# Mutating a minibinder against a Mucilaginibacter immunity protein

The target is immunity protein 10 of a polymorphic toxin system from Mucilaginibacter. The site combines a long helix, carrying both hydrophobic and basic side chains, with the edge of a neighboring β-strand.

Target sequence: METPFYISFSLKTPTGYDVICEFAIGDNREIAYALFDSLHGEEQYKENDLLHINLIETVEALPVKISSKCCNLEELGCNTKIIVRELFRQKNLKNYEE

Starting 94-residue minibinder: QILIESETDEEDDIDDEGNSLTVIQRMTILKVDDDDDDSLILIISDKFIRRRKGKPPKEMEFVMTIILPPNGNPPRVTVEVDDNGNVIITVTPQ

Predicted starting complex, target first:
């Protein structure tokens, strides 16, 4: 089942961006936007900041980049923790019936 | 070879029934070949420890390997809940 919102990590190259990994966020816009806003990174691009974090919305089966941040390797690792923890928390809190 | 290793411990949430979620992350960065200088390997290992009232703690692990620059099939991470209410974290190549 496709979901409308993703957070992707990418590497800037001379020919464009190469996707590093993707996180399926789900269909809740407020959660996806809030999660992305909580991630470490800077909106101002610098020449040495080749790692990007992108908020993606699938519109009519096409990925649309909504927002982007630059980060370093340490921030990239920390951001993976933040993303998965929040998704775990959202799923875990929602389904505590067992 | 440059090696960076970090570990963090975070308790994210305790609900009104005393359930909690702890995340411990280890991150390792490896450089492949000093003279080549063309790639890094980032290994991310997160251990999730869920505690529910009246039940033993449950540990789940998320491990992802990222190669920079990437060489094709990027992993996709999904978080799901099964019919028993267990949270399952899956890393799949695309």

The binder lays its β-sheet across the target helix around K81, V84, R85 and F88, and pairs with the target strand around E22. All structures and outcomes here come from computation rather than measurement. Each variant is made from, and compared with, the best design so far, called the parent sequence. Residues belong to the binder unless marked as the target's.

## Variant 1: N19Q, L21G, P75V

With N19Q, L21G and P75V, the design is predicted to bind worse. In the parent, L21 rests against target F88, P75 contacts target C21 and E22, and N19 only grazes target Y96. Glycine removes a hydrophobic side chain and valine loosens a proline-constrained loop. Either could hurt, but the variant has no reliable pose to inspect.

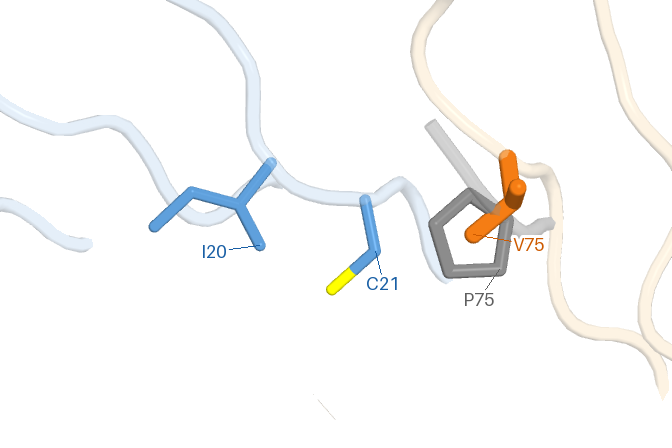
P75V beside target I20 and C21, with the old side chain gray, the new one orange and target residues blue. In every panel, a dashed line is a polar contact in that particular model; only those that persist from model to model count as bonds in the text.

## Variant 2: I2T, E7R, I66L

The modelled interface improves with I2T, E7R and I66L. L66 keeps isoleucine's contact with target I20 and adds target C21. R7 brushes the helix, and position 2 makes no consistent contact either way. Salt bridges also rearrange, with D9 and E11 now reaching target K81. Leucine may fit the strand better, though no single mutation can be credited. All three carry forward.

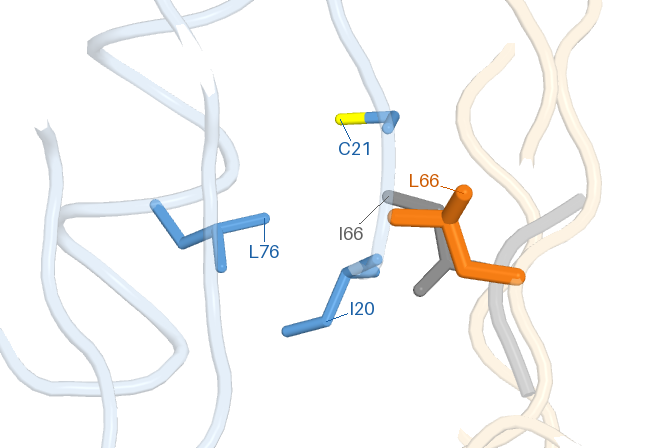
I66L with target I20, C21 and L76.

## Variant 3: R50K, F62L, L66H

Combining R50K, F62L and L66H makes the design far less likely to bind, by the model. The parent's R50 hydrogen-bonds to target N92, F62 covers target T80 and V84, and L66 meets target I20 and C21. No dependable pose emerges afterward. Shrinking one hydrophobic contact while making another polar is a plausible cause.

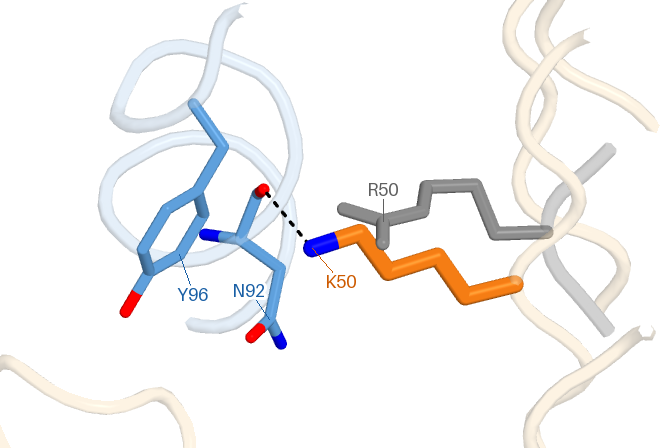
R50K near target N92 and Y96.

## Variant 4: R76L

R76L is predicted to bind worse. Arginine forms a salt bridge with target E22 and a hydrogen bond to target Y6. Leucine's side chain can make neither, and lies along target V19 through E22 in a shifted pose. The new packing apparently does not repay the lost polar interactions.

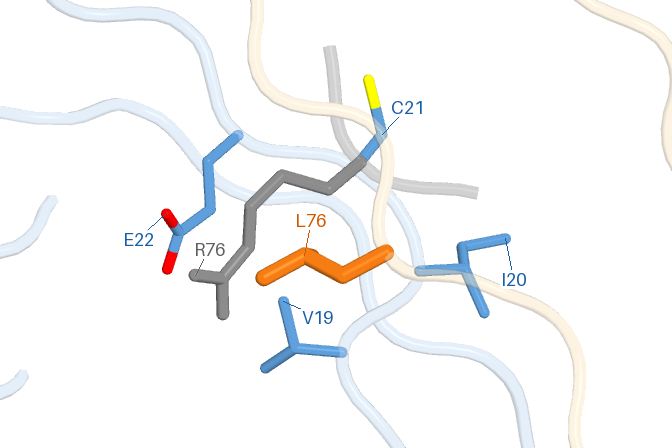
R76L with target V19, I20, C21 and E22, the old binder overlaid on the new pose.

## Variant 5: F48Y, L66M, V77I

Under F48Y, L66M and V77I, the modelled interface deteriorates sharply. Position 48 trades target R85 for F88, and position 66 trades target C21 for L76. Position 77 keeps its backbone hydrogen bond to target E22 but loses the one to target A24. The whole pose moves, so the damage cannot be assigned to one mutation.

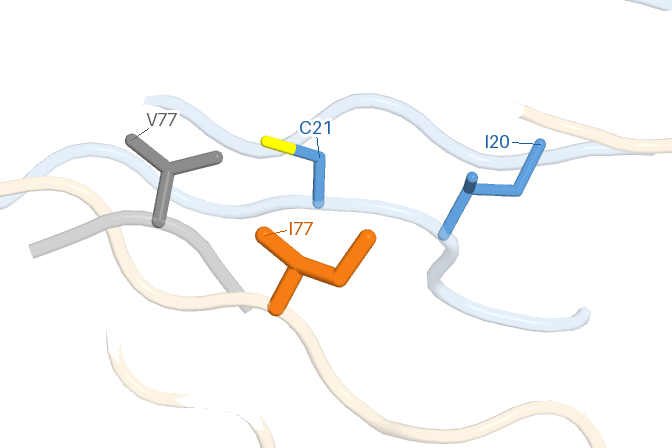
V77I with target I20 and C21, the old binder overlaid on the new pose.

## Variant 6: P75D

By the model, P75D is less likely to bind. Proline sits against target C21 and shares a backbone hydrogen bond with target E22, whereas aspartate holds no lasting contact and the binder shifts. A more flexible, charged residue probably suits this nonpolar spot poorly.

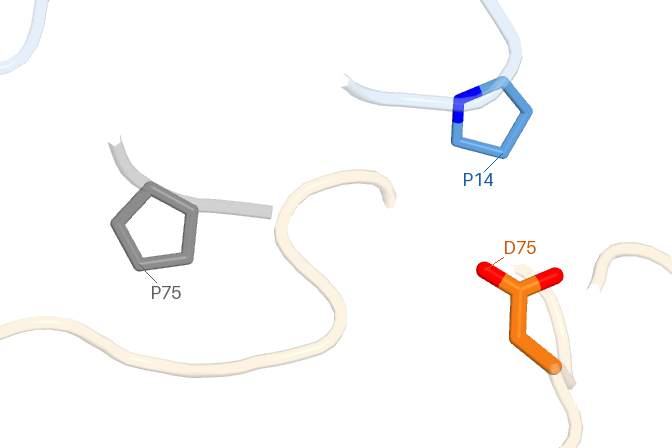
P75D and target P14, the old binder overlaid on the new pose.

## Variant 7: D46F

D46F is predicted to bind better. Aspartate hardly reaches target K81, while phenylalanine spreads over target T80, K81 and V84. The threonine methyl, lysine stem and valine offer a nonpolar surface, which likely explains why a ring beats an acid even beside a positive charge. The pose adjusts, adding a hydrogen bond from Q25 to target T80 and contact between M64 and target F23. D46F joins the parent sequence.

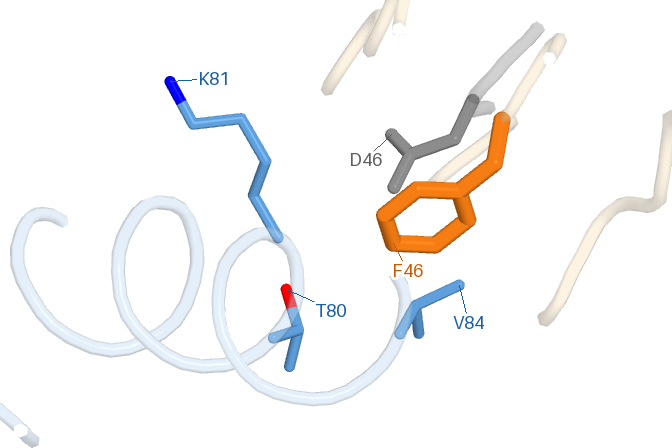
D46F with target T80, K81 and V84.

## Variant 8: M60Y

M60Y leaves predicted binding about the same. Both side chains lie against target F88, and tyrosine adds a hydrogen bond to target N92. That bond may merely replace one to water. The parent keeps methionine.

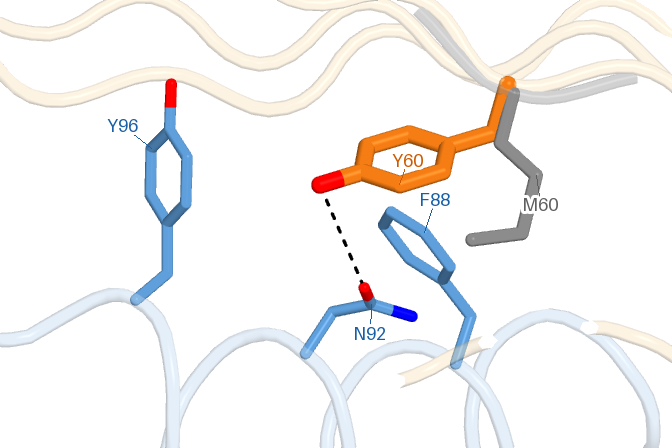
M60Y near target F88, N92 and Y96.

## Variant 9: L40Y

With L40Y, the design is predicted to bind far worse. Tyrosine presses on target L73, which leucine only skims. Elsewhere, Q25 loses its bond to target T80, M64 leaves target F23 and L66 leaves target C21. The larger ring may disturb how the sheet sits, although these changes do not clearly explain so large a drop.

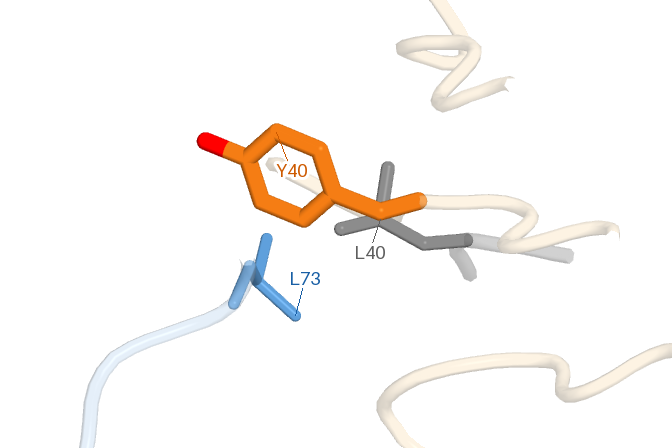
L40Y beside target L73.

## Variant 10: D9F

The modelled interface holds roughly level with D9F. Phenylalanine still touches target K81 but gives up aspartate's salt bridge to it, while R7 gains one with target E74. The two effects may cancel, and the mutation is not kept.

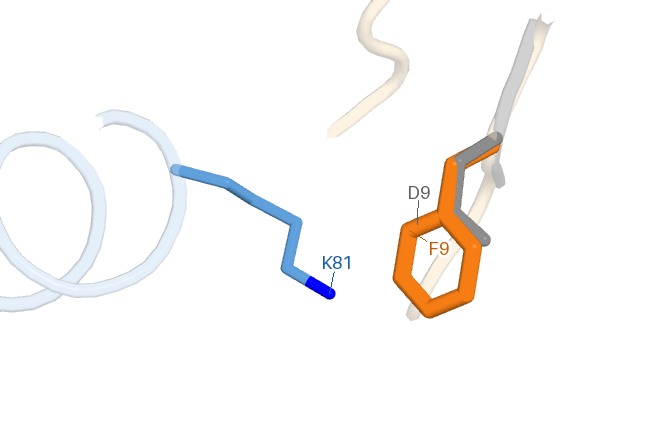
D9F beside target K81.

## Variant 11: D13F, R50L, V77I

Together, D13F, R50L and V77I make binding much less likely, by the model. Position 13 exchanges a salt bridge with target R89 for packing on target R85. Position 50 swaps a hydrogen bond to the target N92 backbone for contact with target F88 and N92. Of valine's backbone bonds to target I20 and E22, I77 retains only the latter. Each mutation costs a polar interaction, and any could contribute.

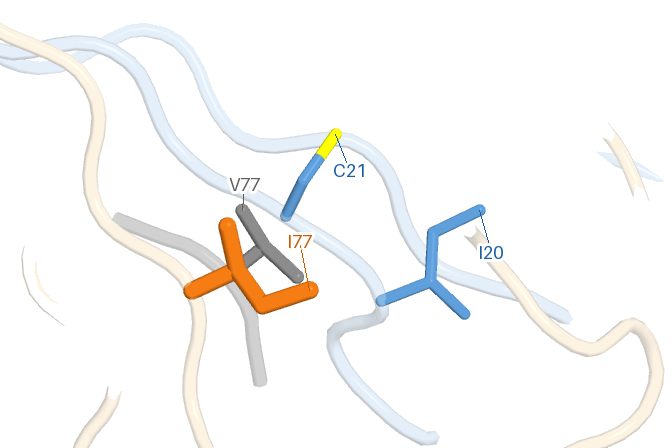
V77I beside target I20 and C21.

## Variant 12: K58E

K58E is predicted to bind about as well as the parent sequence. Lysine leans on target Y96, while glutamate finds no stable partner. This contact with the target's tail therefore looks dispensable, though K58 stays.

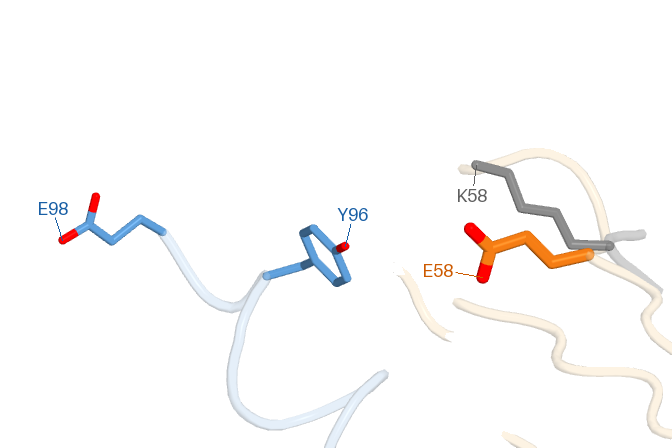
K58E near target Y96 and E98.

## Variant 13: Q25K, L68F, V77I

The modelled interface deteriorates severely with Q25K, L68F and V77I. In the parent, Q25 hydrogen-bonds to target G77 and T80, L68 contacts target L11 and I20, and V77 pairs with the target strand. The variant cannot be placed with confidence. Lysine might be repelled by nearby target K81, and the two larger hydrophobic residues might crowd the strand.

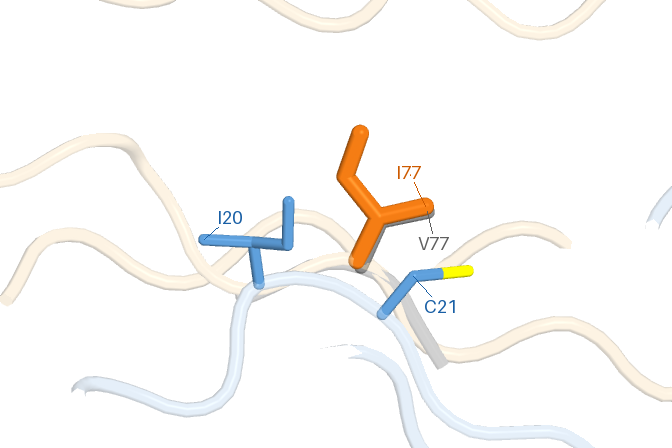
V77I shown with target I20 and C21.

## Variant 14: F48V

F48V makes the design more likely to bind, by the model. Phenylalanine spans target V84, R85 and F88, whereas valine touches only the last. Meanwhile L21 gains contact with target R85 and R89, and F46 lets go of target K81. With a ring already at position 46, a smaller, strand-favoring neighbor may let the sheet settle against the helix. F48V carries forward.

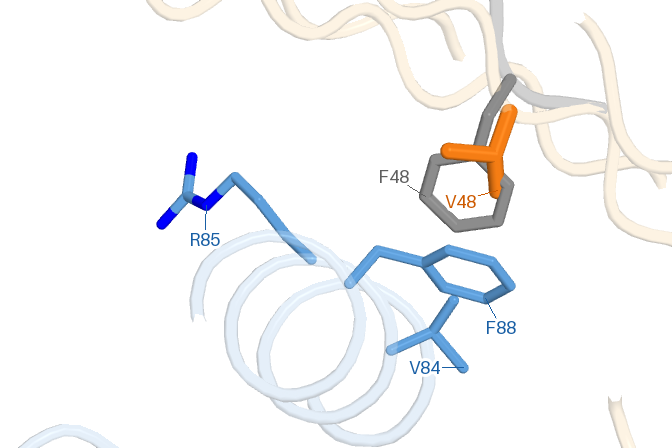
F48V with target V84, R85 and F88.

## Variant 15: Q25L, R50E, P74K

The variant carrying Q25L, R50E and P74K is predicted to bind worse. L25 remains against the helix but lacks glutamine's hydrogen bonds to target G77 and T80. Position 50 moves from target Y96 to N92, and position 74 loses target I20 while gaining a salt bridge to target D18. The missing hydrogen bonds are a reasonable suspect, but are not tested separately.

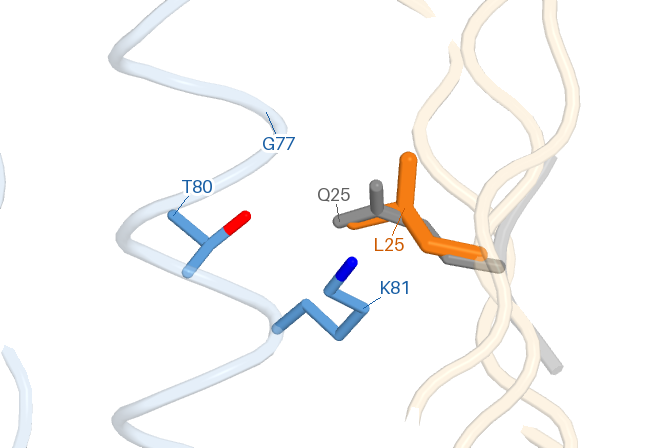
Q25L with target G77, T80 and K81.

## Variant 16: L66F

With L66F, the modelled interface deteriorates. Phenylalanine reaches target I20 and C21, where leucine now touches only the latter. However, M64 loses target C21, and N73 and P74 both lose target D18. The ring seems to win its contact at its neighbors' expense.

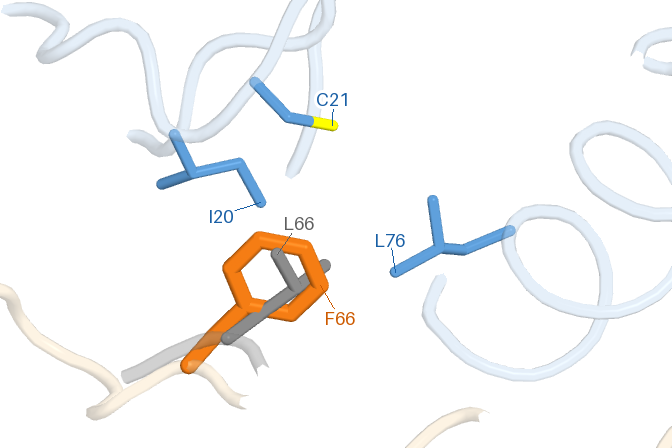
L66F with target I20, C21 and L76.

## Variant 17: F62N, N71L, P75I

Predicted binding is far worse with F62N, N71L and P75I. N62 loses phenylalanine's hold on target V84 and F88, and position 71 loses a glancing touch on target P14. In the shifted pose, I75 makes backbone bonds to target I20 and E22, where the parent's proline only skims the strand. Uncovering the hydrophobic helix face may outweigh that gain, though the effects are entangled.

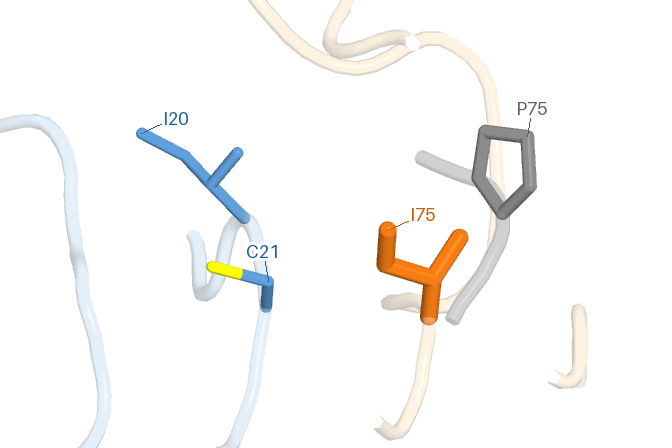
P75I with target I20 and C21, the old binder overlaid on the new pose.

## The best design and what this target wants

The best design is variant 14, which carries I2T, E7R, D46F, F48V and I66L. It is predicted to bind far better than the start, with a confidently modelled interface.

Final sequence: QTLIESRTDEEDDIDDEGNSLTVIQRMTILKVDDDDDDSLILIISFKVIRRRKGKPPKEMEFVMTLILPPNGNPPRVTVEVDDNGNVIITVTPQ

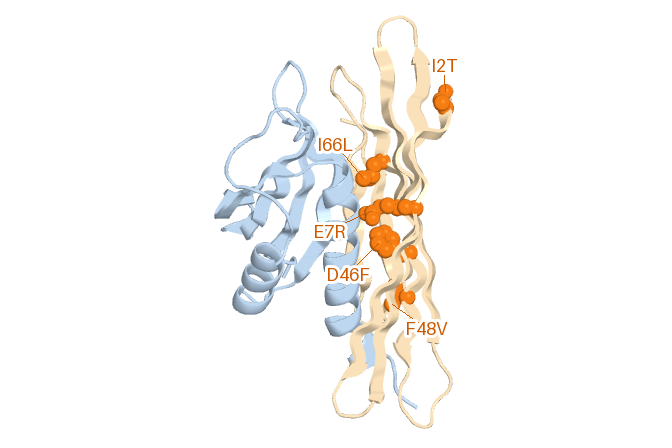
The final complex, with the target pale blue, the binder pale orange and side chains that differ from the start as orange spheres.

Along the helix, the predictions favor a hydrophobic patch over target T80, V84 and F88. Phenylalanine at 46 and, alongside it, the smaller valine at 48 have the clearest support, since each is tested alone. L21, M60 and F62 complete the patch, with tyrosine tolerated at 60. Around it, Q25 supplies hydrogen bonds, while E11 and D13 pair with target R85 and R89, although their individual worth is not isolated.

Along the target strand, the predictions favor backbone pairing through V77 and V79, arginine at 76 facing target E22, proline at 75 and leucine at 66. Every variant containing V77I is predicted to bind far worse, always in company with other mutations, so valine is the safer choice.

The models argue against tyrosine at 40, phenylalanine at 66, aspartate at 75 and leucine at 76, while the mutations tried at 9 and 58 matter little. Added bulk appears useful where it covers open nonpolar surface, as at 46, and costly at 40 and 66, where the extra contact does not make up for what other residues lose.